# Reading an antibody interface with a Streptomyces SseB family protein

Our starting design is an antibody Fv, a pair of heavy and light variable domains, modelled against an SseB family protein from Streptomyces.

Target sequence: MNTPDKNRPAAAQAALDTLAVDAADSDALDTLAGSEVLVPVPDDVTEEEATNPTTVALPVLEQPDGEQTVPVFTSETEMSDLLPFVSRYRLVPLGALASQWPTGDLTLSIDAASPHGLTLNSDGVRTLLAR

Starting design: VH: EVTLKESGPALVKPTQTLTLTCTFSGFSPPITPLYIGWIRQPPGKALEWLANITQSDEKYYNPSLKNRLTISKDTSKNQVVLTMTNMDPVDTATYYCARFTFALFGVWGQGTMVTVSS VL: DIQMTQSPSSLSASVGDRVTITCLASEDIDNYLAWYQQKPGKAPKLLIYAASLLWSGVPSRFSGSGSGTDYTLTISSLQPEDFATYYCQQFYTKPWTFGGGTKVEIK

In silico complex, binder last:
């Protein structure tokens, strides 16, 4: 039995491992862009706000130096390792997220709690993942 | 870069109403949603959470001050406003606005000192 | 309301010392605990969240531990820039409440 909606992270995480060695690997970028990622939803927002298809509320974390980062994850385990108190998320194809990436200096981090974690500035998101 | 700046009177007389404004920049609601709270600190004392407002206009108040506090936003001006009625000398404090994400206050304004005396 | 009790209220230490600060919650807060650093005349800065996780850009000499009602902030080797007041905060239930603070001073 094939269970394609289990959000199995093996392909996405293998792509991240490849990109850690060769940041321009085209096959790994294609694989990563086609992967669904978990986009966290804060617990203190309403269910209507959390599921609103017409409003894209990105979970922005501000770094101490003022840099803004959106954390996304390849699995629930990866999310709970960085944000253990967050229980809700949206599944979004990473390439689709990248294609709609806002202008300005907004960084994307993928699996930031893990050694395979990848961080891209806004130019990197748009040029490498919007496929 | 996210910045927050508090503005309002430095001196308020007892019984008067305090109005404080938090002006924000460096993020763009609703895409990078508005989550702003107010915290105060009396001189030499602990921080006290006052109120939060969210992008969807949910408002939360410290119950010990609930009857005295009102929080609102004006997204056209990039502002969040806190109003506190019936000020008393014990309300003398530095008032901060801060942006919260996942219930964590990661970016704070510089704070504004409010003295309540006759 | 959940009461947060910090100890000690102040301590004196030298550069290189290991410093430990405790925070007791009046009820179980399930690791919904943050630590903030505040220098005189400045706004607080977030150091630790979820009891033990370092906020981005925070030096690894800071660590948090604990569970339930008992939590600890540790600075493994105190640096000159670490002399400040430290606050714990629970974010388990509103009203969100802070500890009374621990002032770390130069010996």
């Amino acid at each position: 039995m094939n269970t394609p909606d289990k959000n199995r992270p093996a392909a996405a995480q293998a792509a991240l491992d490849t990109l850690a060695v060769d940041a321009a690997d085209s096959d790994a970028l294609d694989t990563l862009a086609g992967s669904e990622v978990l986009v966290p939803v804060p617990d203190d927002v309403t269910e209507e706000e959390a599921t609103n298809p017409t409003t894209v509320a990105l979970p922005v974390l501000e770094q101490p130096d003022g840099e803004q980062t959106v954390p996304v994850f390849t699995s629930e385990t990866e999310m709970s390792d960085l944000l253990p108190f967050v229980s809700r998320y949206r599944l979004v194809p990473l390439g689709a997220l990248a294609s709609q990436w806002p202008t300005g200096d907004l960084t994307l981090s993928i699996d930031a709690a893990s050694p395979h974690g990848l961080t891209l500035n806004s130019d990197g998101v748009r040029t490498l993942l919007a496929r | 870069e996210v910045t927050l700046k508090e503005s309002g009177p430095a001196l308020v007389k007892p019984t008067q109403t305090l109005t404080l404004t938090c002006t924000f920049s460096g993020f763009s609601p609703p895409i990078t949603p508005l989550y702003i709270g107010w915290i105060r600190q009396p001189p030499g004392k602990a921080l006290e959470w006052l109120a939060n407002i969210t992008q969807s206009d949910e408002k939360y108040y410290n119950p010990s001050l609930k009857n005295r506090l009102t929080i609102s936003k004006d997204t056209s001006k990039n502002q969040v406003v806190l109003t506190m009625t019936n000020m008393d000398p014990v309300d003398t404090a530095t008032y901060y606005c801060a942006r919260f994400t996942f219930a964590l206050f990661g970016v704070w304004g510089q704070g504004t000192m409010v003295t309540v005396s006759s | 309301d959940i009461q947060m009790t910090q100890s000690p209220s102040s301590l004196s230490a030298s550069v290189g010392d290991r410093v430990t600060i405790t925070c007791l919650a009046s009820e179980d807060i399930d690791n919904y605990l943050a630590w903030y650093q505040q220098k005189p005349g400045k706004a607080p800065k977030l150091l630790i969240y979820a009891a033990s996780l370092l906020w981005s850009g925070v030096p690894s000499r800071f660590s948090g531990s604990g569970s339930g009602t008992d939590y600890t902030l540790t600075i493994s080797s105190l640096q000159p820039e670490d002399f400040a007041t430290y606050y714990c905060q629970q974010f388990y239930t509103k009203p969100w409440t802070f500890g009374g603070g621990t002032k770390v001073e130069i010996k």

Numbering runs sequentially along each chain, and residues marked heavy or light belong to the binder. Every structure and every change in binding here comes from computation, not experiment.

Heavy Phe102, in the CDR-H3 loop, sits in a hydrophobic pocket formed by target Pro40, Pro42, Pro59, Leu61, Leu83, Phe85 and Val86. CDR-H1 runs alongside target Ala57 through Val60, and heavy Arg99 makes a salt bridge with target Glu62. The light chain gathers around target Pro84 and Phe85. This design is our first running best.

## Step 1

Q: What happens to binding with heavy Ser56 to Lys and heavy Gly106 to Gln?

A: It likely goes down, so we keep the starting design. Heavy Ser56, in CDR-H2, hydrogen-bonds to target Glu49, while heavy Gly106, in CDR-H3, has no lasting contact. The variant cannot be placed reliably on the target, so we cannot tell which mutation is responsible.

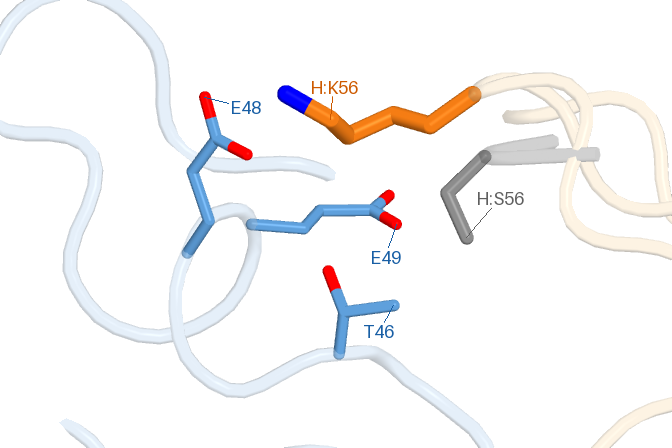
Heavy Ser56 to Lys near target Thr46, Glu48 and Glu49, with the old side chain gray, the new one orange and the target blue. Here and below, any dashes link polar atoms that lie close in one sampled model; the text counts only contacts that most of the models share.

## Step 2

Q: Are heavy Ile31 to Leu and light Trp55 to Tyr likely to harm binding?

A: Yes, likely very harmful, and neither is kept. Heavy Ile31 touches target Leu58 and pairs with its backbone; light Trp55 lies against target Leu61 and Pro64. No dependable pose emerges afterwards. Altered branching or a smaller ring may spoil the fit, however conservative each mutation looks.

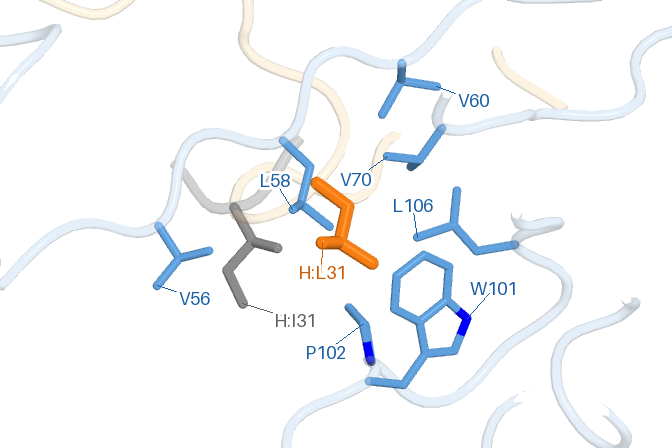
Heavy Ile31 to Leu, overlaid on the earlier pose, near target Leu58, Val60 and Pro102.

## Step 3

Q: Compared with the running best, do heavy Thr32 to Asn and light Tyr32 to Asp improve binding?

A: No, predicted binding declines, and we drop both. Heavy Thr32 rests on target Val60, and light Tyr32 on target Phe85. The variant's placement is uncertain, but more polar side chains plausibly suit these greasy partners less well.

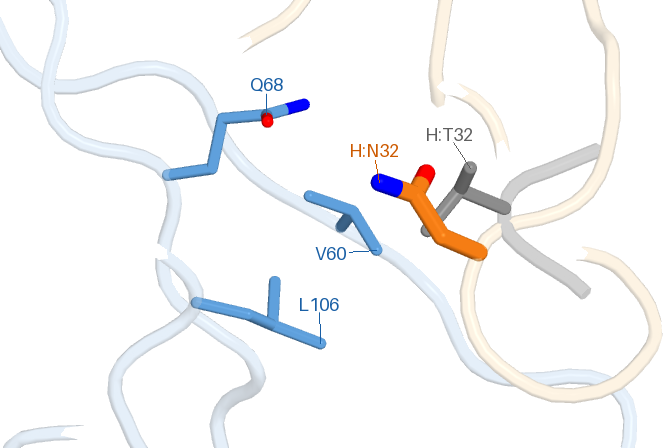
Heavy Thr32 to Asn beside target Val60, Gln68 and Leu106.

## Step 4

Q: What happens to binding with light Tyr32 to Arg?

A: It likely goes up, giving a new running best. In CDR-L1, the arginine still leans on target Phe85 and adds a hydrogen bond to its backbone, although heavy Ser56 loses its packing against target Glu49. Arginine's long stem probably stands in for the ring while its tip donates the bond.

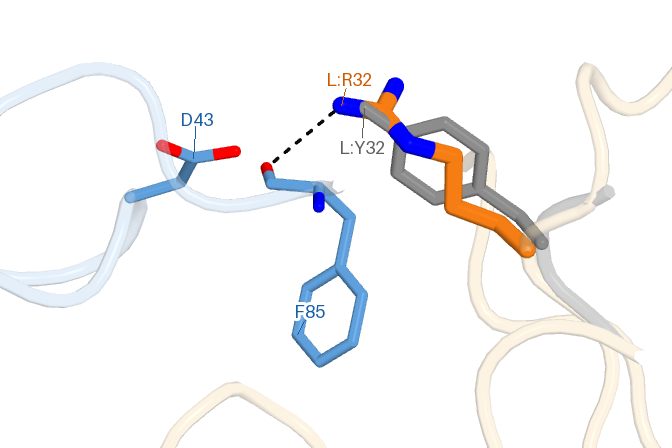
Light Tyr32 to Arg with target Asp43 and Phe85.

## Step 5

Q: Are heavy Arg99 to Tyr and light Tyr49 to Val likely to harm binding?

A: Yes, likely harmful, so the running best stands. Tyrosine cannot reproduce the salt bridge from heavy Arg99 to target Glu62. Valine lacks the hydroxyl with which light Tyr49, a framework residue, bonds to the backbone of target Leu82, and the ring that meets target Phe85. Either loss could matter; there is no trustworthy pose to consult.

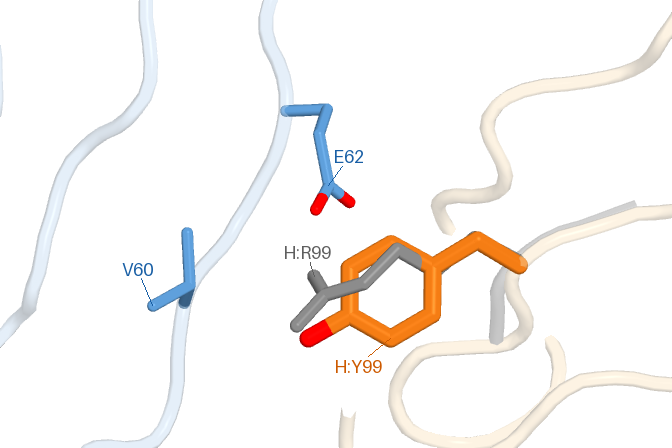
Heavy Arg99 to Tyr, overlaid on the earlier pose, near target Val60 and Glu62.

## Step 6

Q: Compared with the running best, do heavy Pro33 to Ile and heavy Gly106 to Gln improve binding?

A: Yes, predicted binding improves greatly, and both carry forward. Heavy Ile33 keeps proline's contacts with target Ala57 and Leu58, reaches target Pro42 and Pro59, and forms a backbone hydrogen bond with target Leu58. Proline has no backbone NH, so replacing it may let the loop pair like a strand.

Heavy Gln106 now meets target Leu61, which heavy Thr101 releases, and bonds to the backbone of target Glu62. Heavy Tyr35 also gains target Asp44. The same glutamine appeared in step 1, which warns us against judging a mutation by its pair.

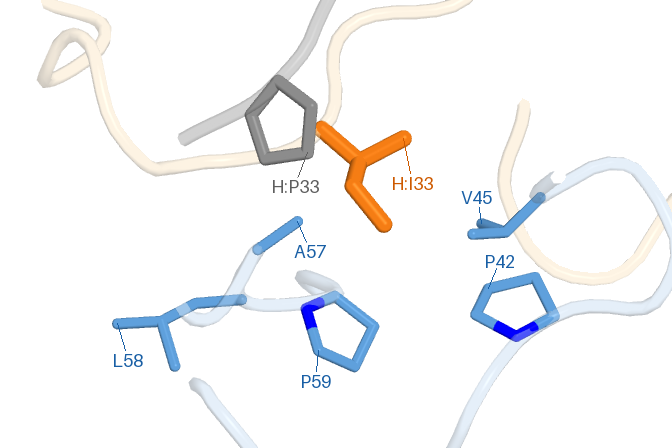
Heavy Pro33 to Ile among target Pro42, Val45, Ala57, Leu58 and Pro59.

## Step 7

Q: What happens to binding with heavy Phe27 to Thr and light Leu53 to His?

A: It likely stays put, and neither is adopted. Heavy position 27 gives up a glancing contact with target Gln68. Light His53 stays against target Pro84 and adds a hydrogen bond to the backbone of target Asp81, while heavy Ile33 and Leu34 engage target Val60. Extra contacts need not bring a predicted gain.

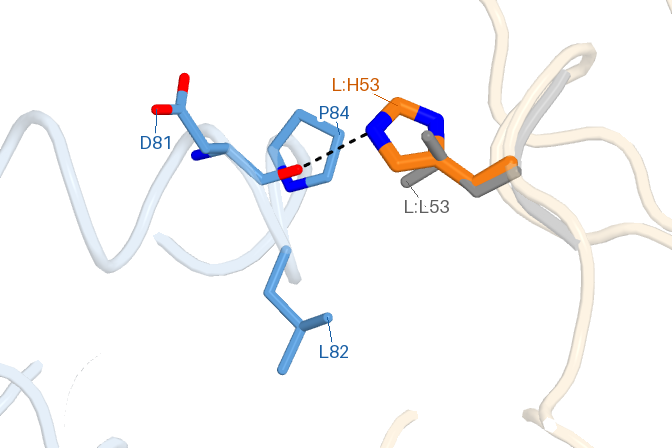
Light Leu53 to His beside target Asp81, Leu82 and Pro84.

## Step 8

Q: Is heavy Thr32 to Asp likely to harm binding?

A: Yes, likely very harmful, so threonine stays. It nestles against target Val60 and Leu106, whereas aspartate only grazes target Leu58 and Val60. A charge is probably costly on this hydrophobic patch. Losing threonine's methyl group may also matter, which would fit the asparagine in step 3.

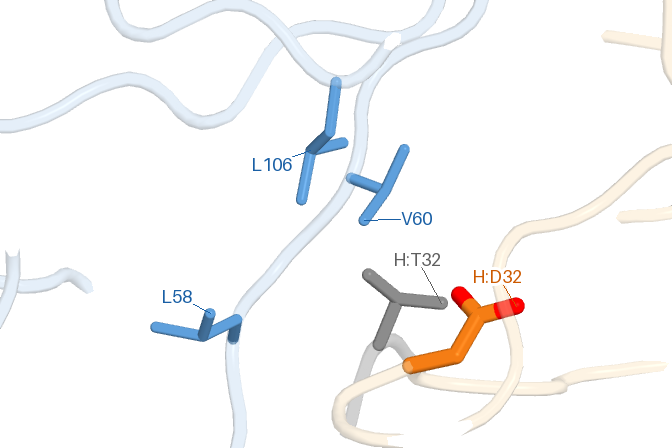
Heavy Thr32 to Asp with target Leu58, Val60 and Leu106.

## Step 9

Q: Compared with the running best, do heavy Thr54 to Ser and heavy Ala103 to Gly improve binding?

A: Yes, predicted binding improves, and we keep both. Heavy Thr54 only brushes target Asp44, and neither new residue holds a target contact, so direct contacts do not explain this. Smaller side chains may let the loops settle: heavy Ile33 and Leu34 engage target Val60, and heavy Tyr60 bonds to the backbone of target Asp44.

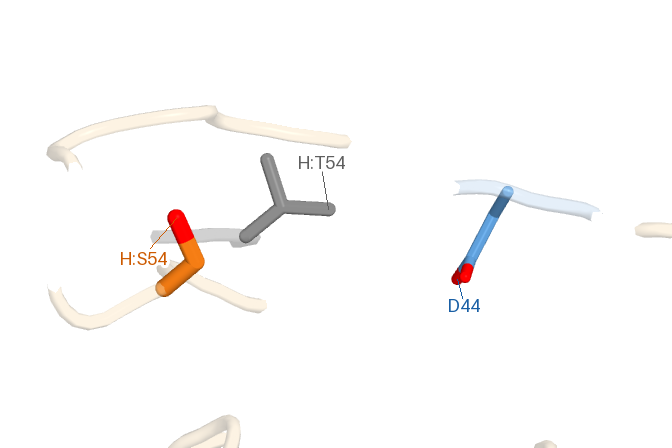
Heavy Thr54 to Ser near target Asp44.

## Step 10

Q: What happens to binding with heavy Ile31 to Val and heavy Phe102 to Trp?

A: It likely goes down, and both are discarded. Heavy Trp102 keeps most of the pocket and bonds to the backbone of target Val41, but loses target Leu61. Heavy Val31 lets go of target Leu58 and Pro102, and neighbouring heavy Phe27 and Pro29 lose contacts too. A displaced CDR-H1 or an oversized ring could outweigh the contacts gained elsewhere.

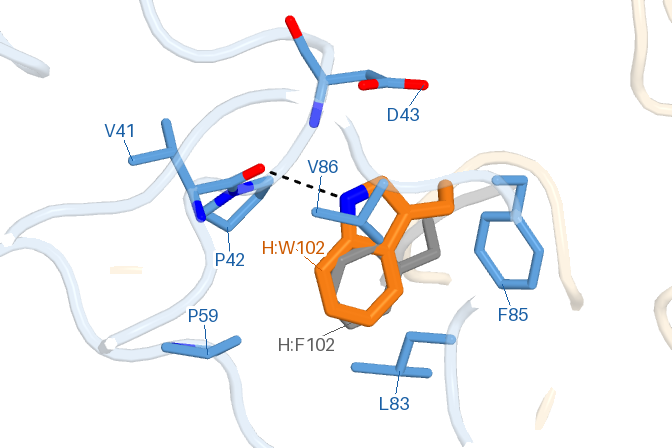
Heavy Phe102 to Trp among target Val41, Pro42, Pro59 and Phe85.

## Step 11

Q: Are heavy Ile31 to Gln and heavy Ser56 to Lys likely to harm binding?

A: No, likely beneficial, and both join the running best. Heavy Gln31 preserves the backbone bond to target Leu58 and the packing against target Leu58 and Pro102. Heavy Lys56 lies against target Glu49 without serine's hydrogen bond. Charge attraction may help, but no salt bridge appears, and this lysine was in the losing pair of step 1, so the cause remains open.

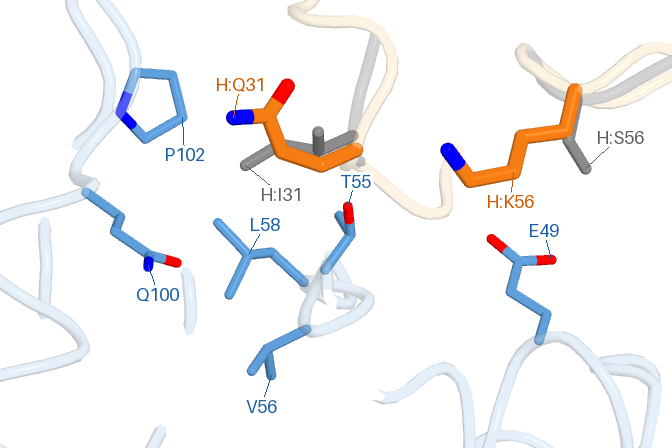
Heavy Ile31 to Gln and heavy Ser56 to Lys with target Glu49, Leu58 and Pro102.

## Step 12

Q: Compared with the running best, do heavy Arg99 to Gly and heavy Phe102 to Asn improve binding?

A: No, predicted binding declines sharply, and we keep neither. The pair removes the charge facing target Glu62 and puts a small polar group where a ring filled the pocket. Both are plausible causes, though the variant has no reliable pose.

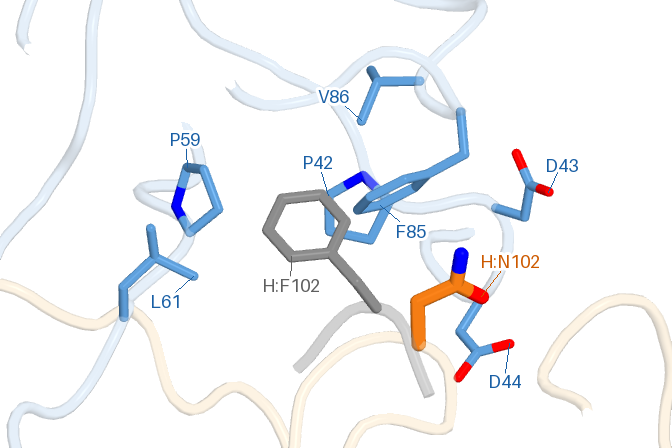
Heavy Phe102 to Asn, overlaid on the earlier pose, among target Pro42, Pro59, Leu61 and Phe85.

## Step 13

Q: What happens to binding with heavy Arg99 to Gly and heavy Val107 to Ile?

A: It likely goes down, leaving the running best unchanged. Heavy Ile107 touches target Glu62 as valine does, but glycine forfeits the salt bridge. Despite some new packing elsewhere, heavy Ile33 also loses its backbone bond to target Val60. The missing arginine is the likelier cause, although it is not tested alone.

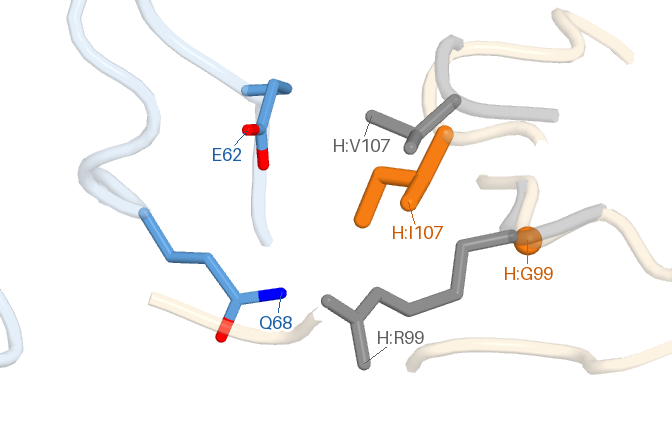
Heavy Val107 to Ile and heavy Arg99 to Gly near target Glu62 and Gln68.

## Step 14

Q: Are heavy Tyr35 to Lys and heavy Lys56 to Ser likely to harm binding?

A: Yes, likely very harmful, and both are dropped. Heavy Lys35 adds a salt bridge to target Asp44, where tyrosine simply rested, and heavy Ser56 regains hydrogen bonding to target Glu49. However, heavy Ile33 and Leu34 lose target Val60, and heavy Pro29 loses target Pro102. The new polar contacts may not repay a disturbed CDR-H1.

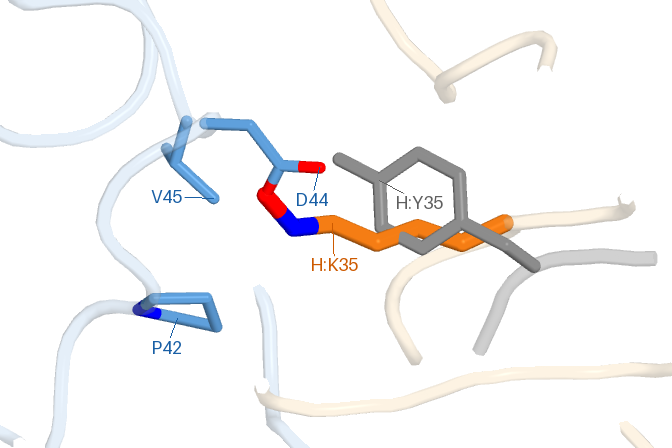
Heavy Tyr35 to Lys beside target Pro42, Asp44 and Val45.

## Step 15

Q: Compared with the running best, do heavy Ile33 to Arg and heavy Phe102 to Met improve binding?

A: No, predicted binding declines steeply, and neither is retained. Arginine brings a charge to where isoleucine meets target Val45, Ala57, Leu58 and Pro59, and flexible methionine may fill the pocket less well than a ring. With no convincing pose, both explanations are inferences.

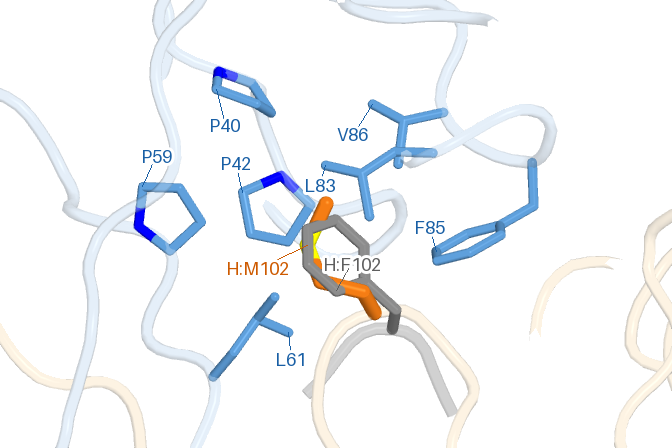
Heavy Phe102 to Met, overlaid on the earlier pose, among target Pro40, Pro59, Leu61 and Phe85.

## The resulting design

The overall best is the design from step 11: VH: EVTLKESGPALVKPTQTLTLTCTFSGFSPPQTILYIGWIRQPPGKALEWLANISQKDEKYYNPSLKNRLTISKDTSKNQVVLTMTNMDPVDTATYYCARFTFGLFQVWGQGTMVTVSS VL: DIQMTQSPSSLSASVGDRVTITCLASEDIDNRLAWYQQKPGKAPKLLIYAASLLWSGVPSRFSGSGSGTDYTLTISSLQPEDFATYYCQQFYTKPWTFGGGTKVEIK

It carries light Tyr32 to Arg and, on the heavy chain, Ile31 to Gln, Pro33 to Ile, Thr54 to Ser, Ser56 to Lys, Ala103 to Gly and Gly106 to Gln. Its predicted binding is far better than the start's, and its interface is modelled with confidence.

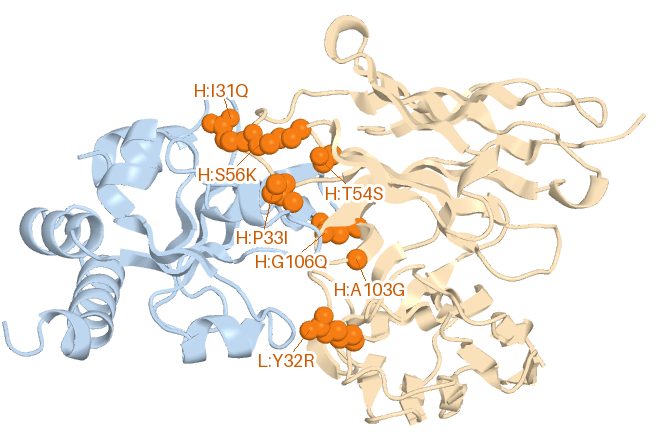
The final complex, with the target pale blue, the binder pale orange and the mutated side chains as orange spheres.

## What this target wants

The predictions favor phenylalanine at heavy 102 in the hydrophobic pocket and arginine at heavy 99 opposite target Glu62, although each is only ever replaced alongside another mutation. They also favor a CDR-H1 whose backbone pairs with target Leu58 and Val60, with glutamine or isoleucine at heavy 31, small uncharged threonine at heavy 32, hydrophobic isoleucine at heavy 33 and aromatic tyrosine at heavy 35.

Around this core, the favored design has heavy Gln106 reaching the target backbone and the rings of light Tyr49 and Phe91 against target Phe85. Positive side chains line the acidic rim, where light Arg32 and Lys94 form salt bridges with target Asp43 and Asp44, respectively.

The predictions discourage placing charge against the hydrophobic patches, giving up the phenyl ring in the pocket, and gaining a hydrogen bond or salt bridge at the expense of CDR-H1's backbone pairing.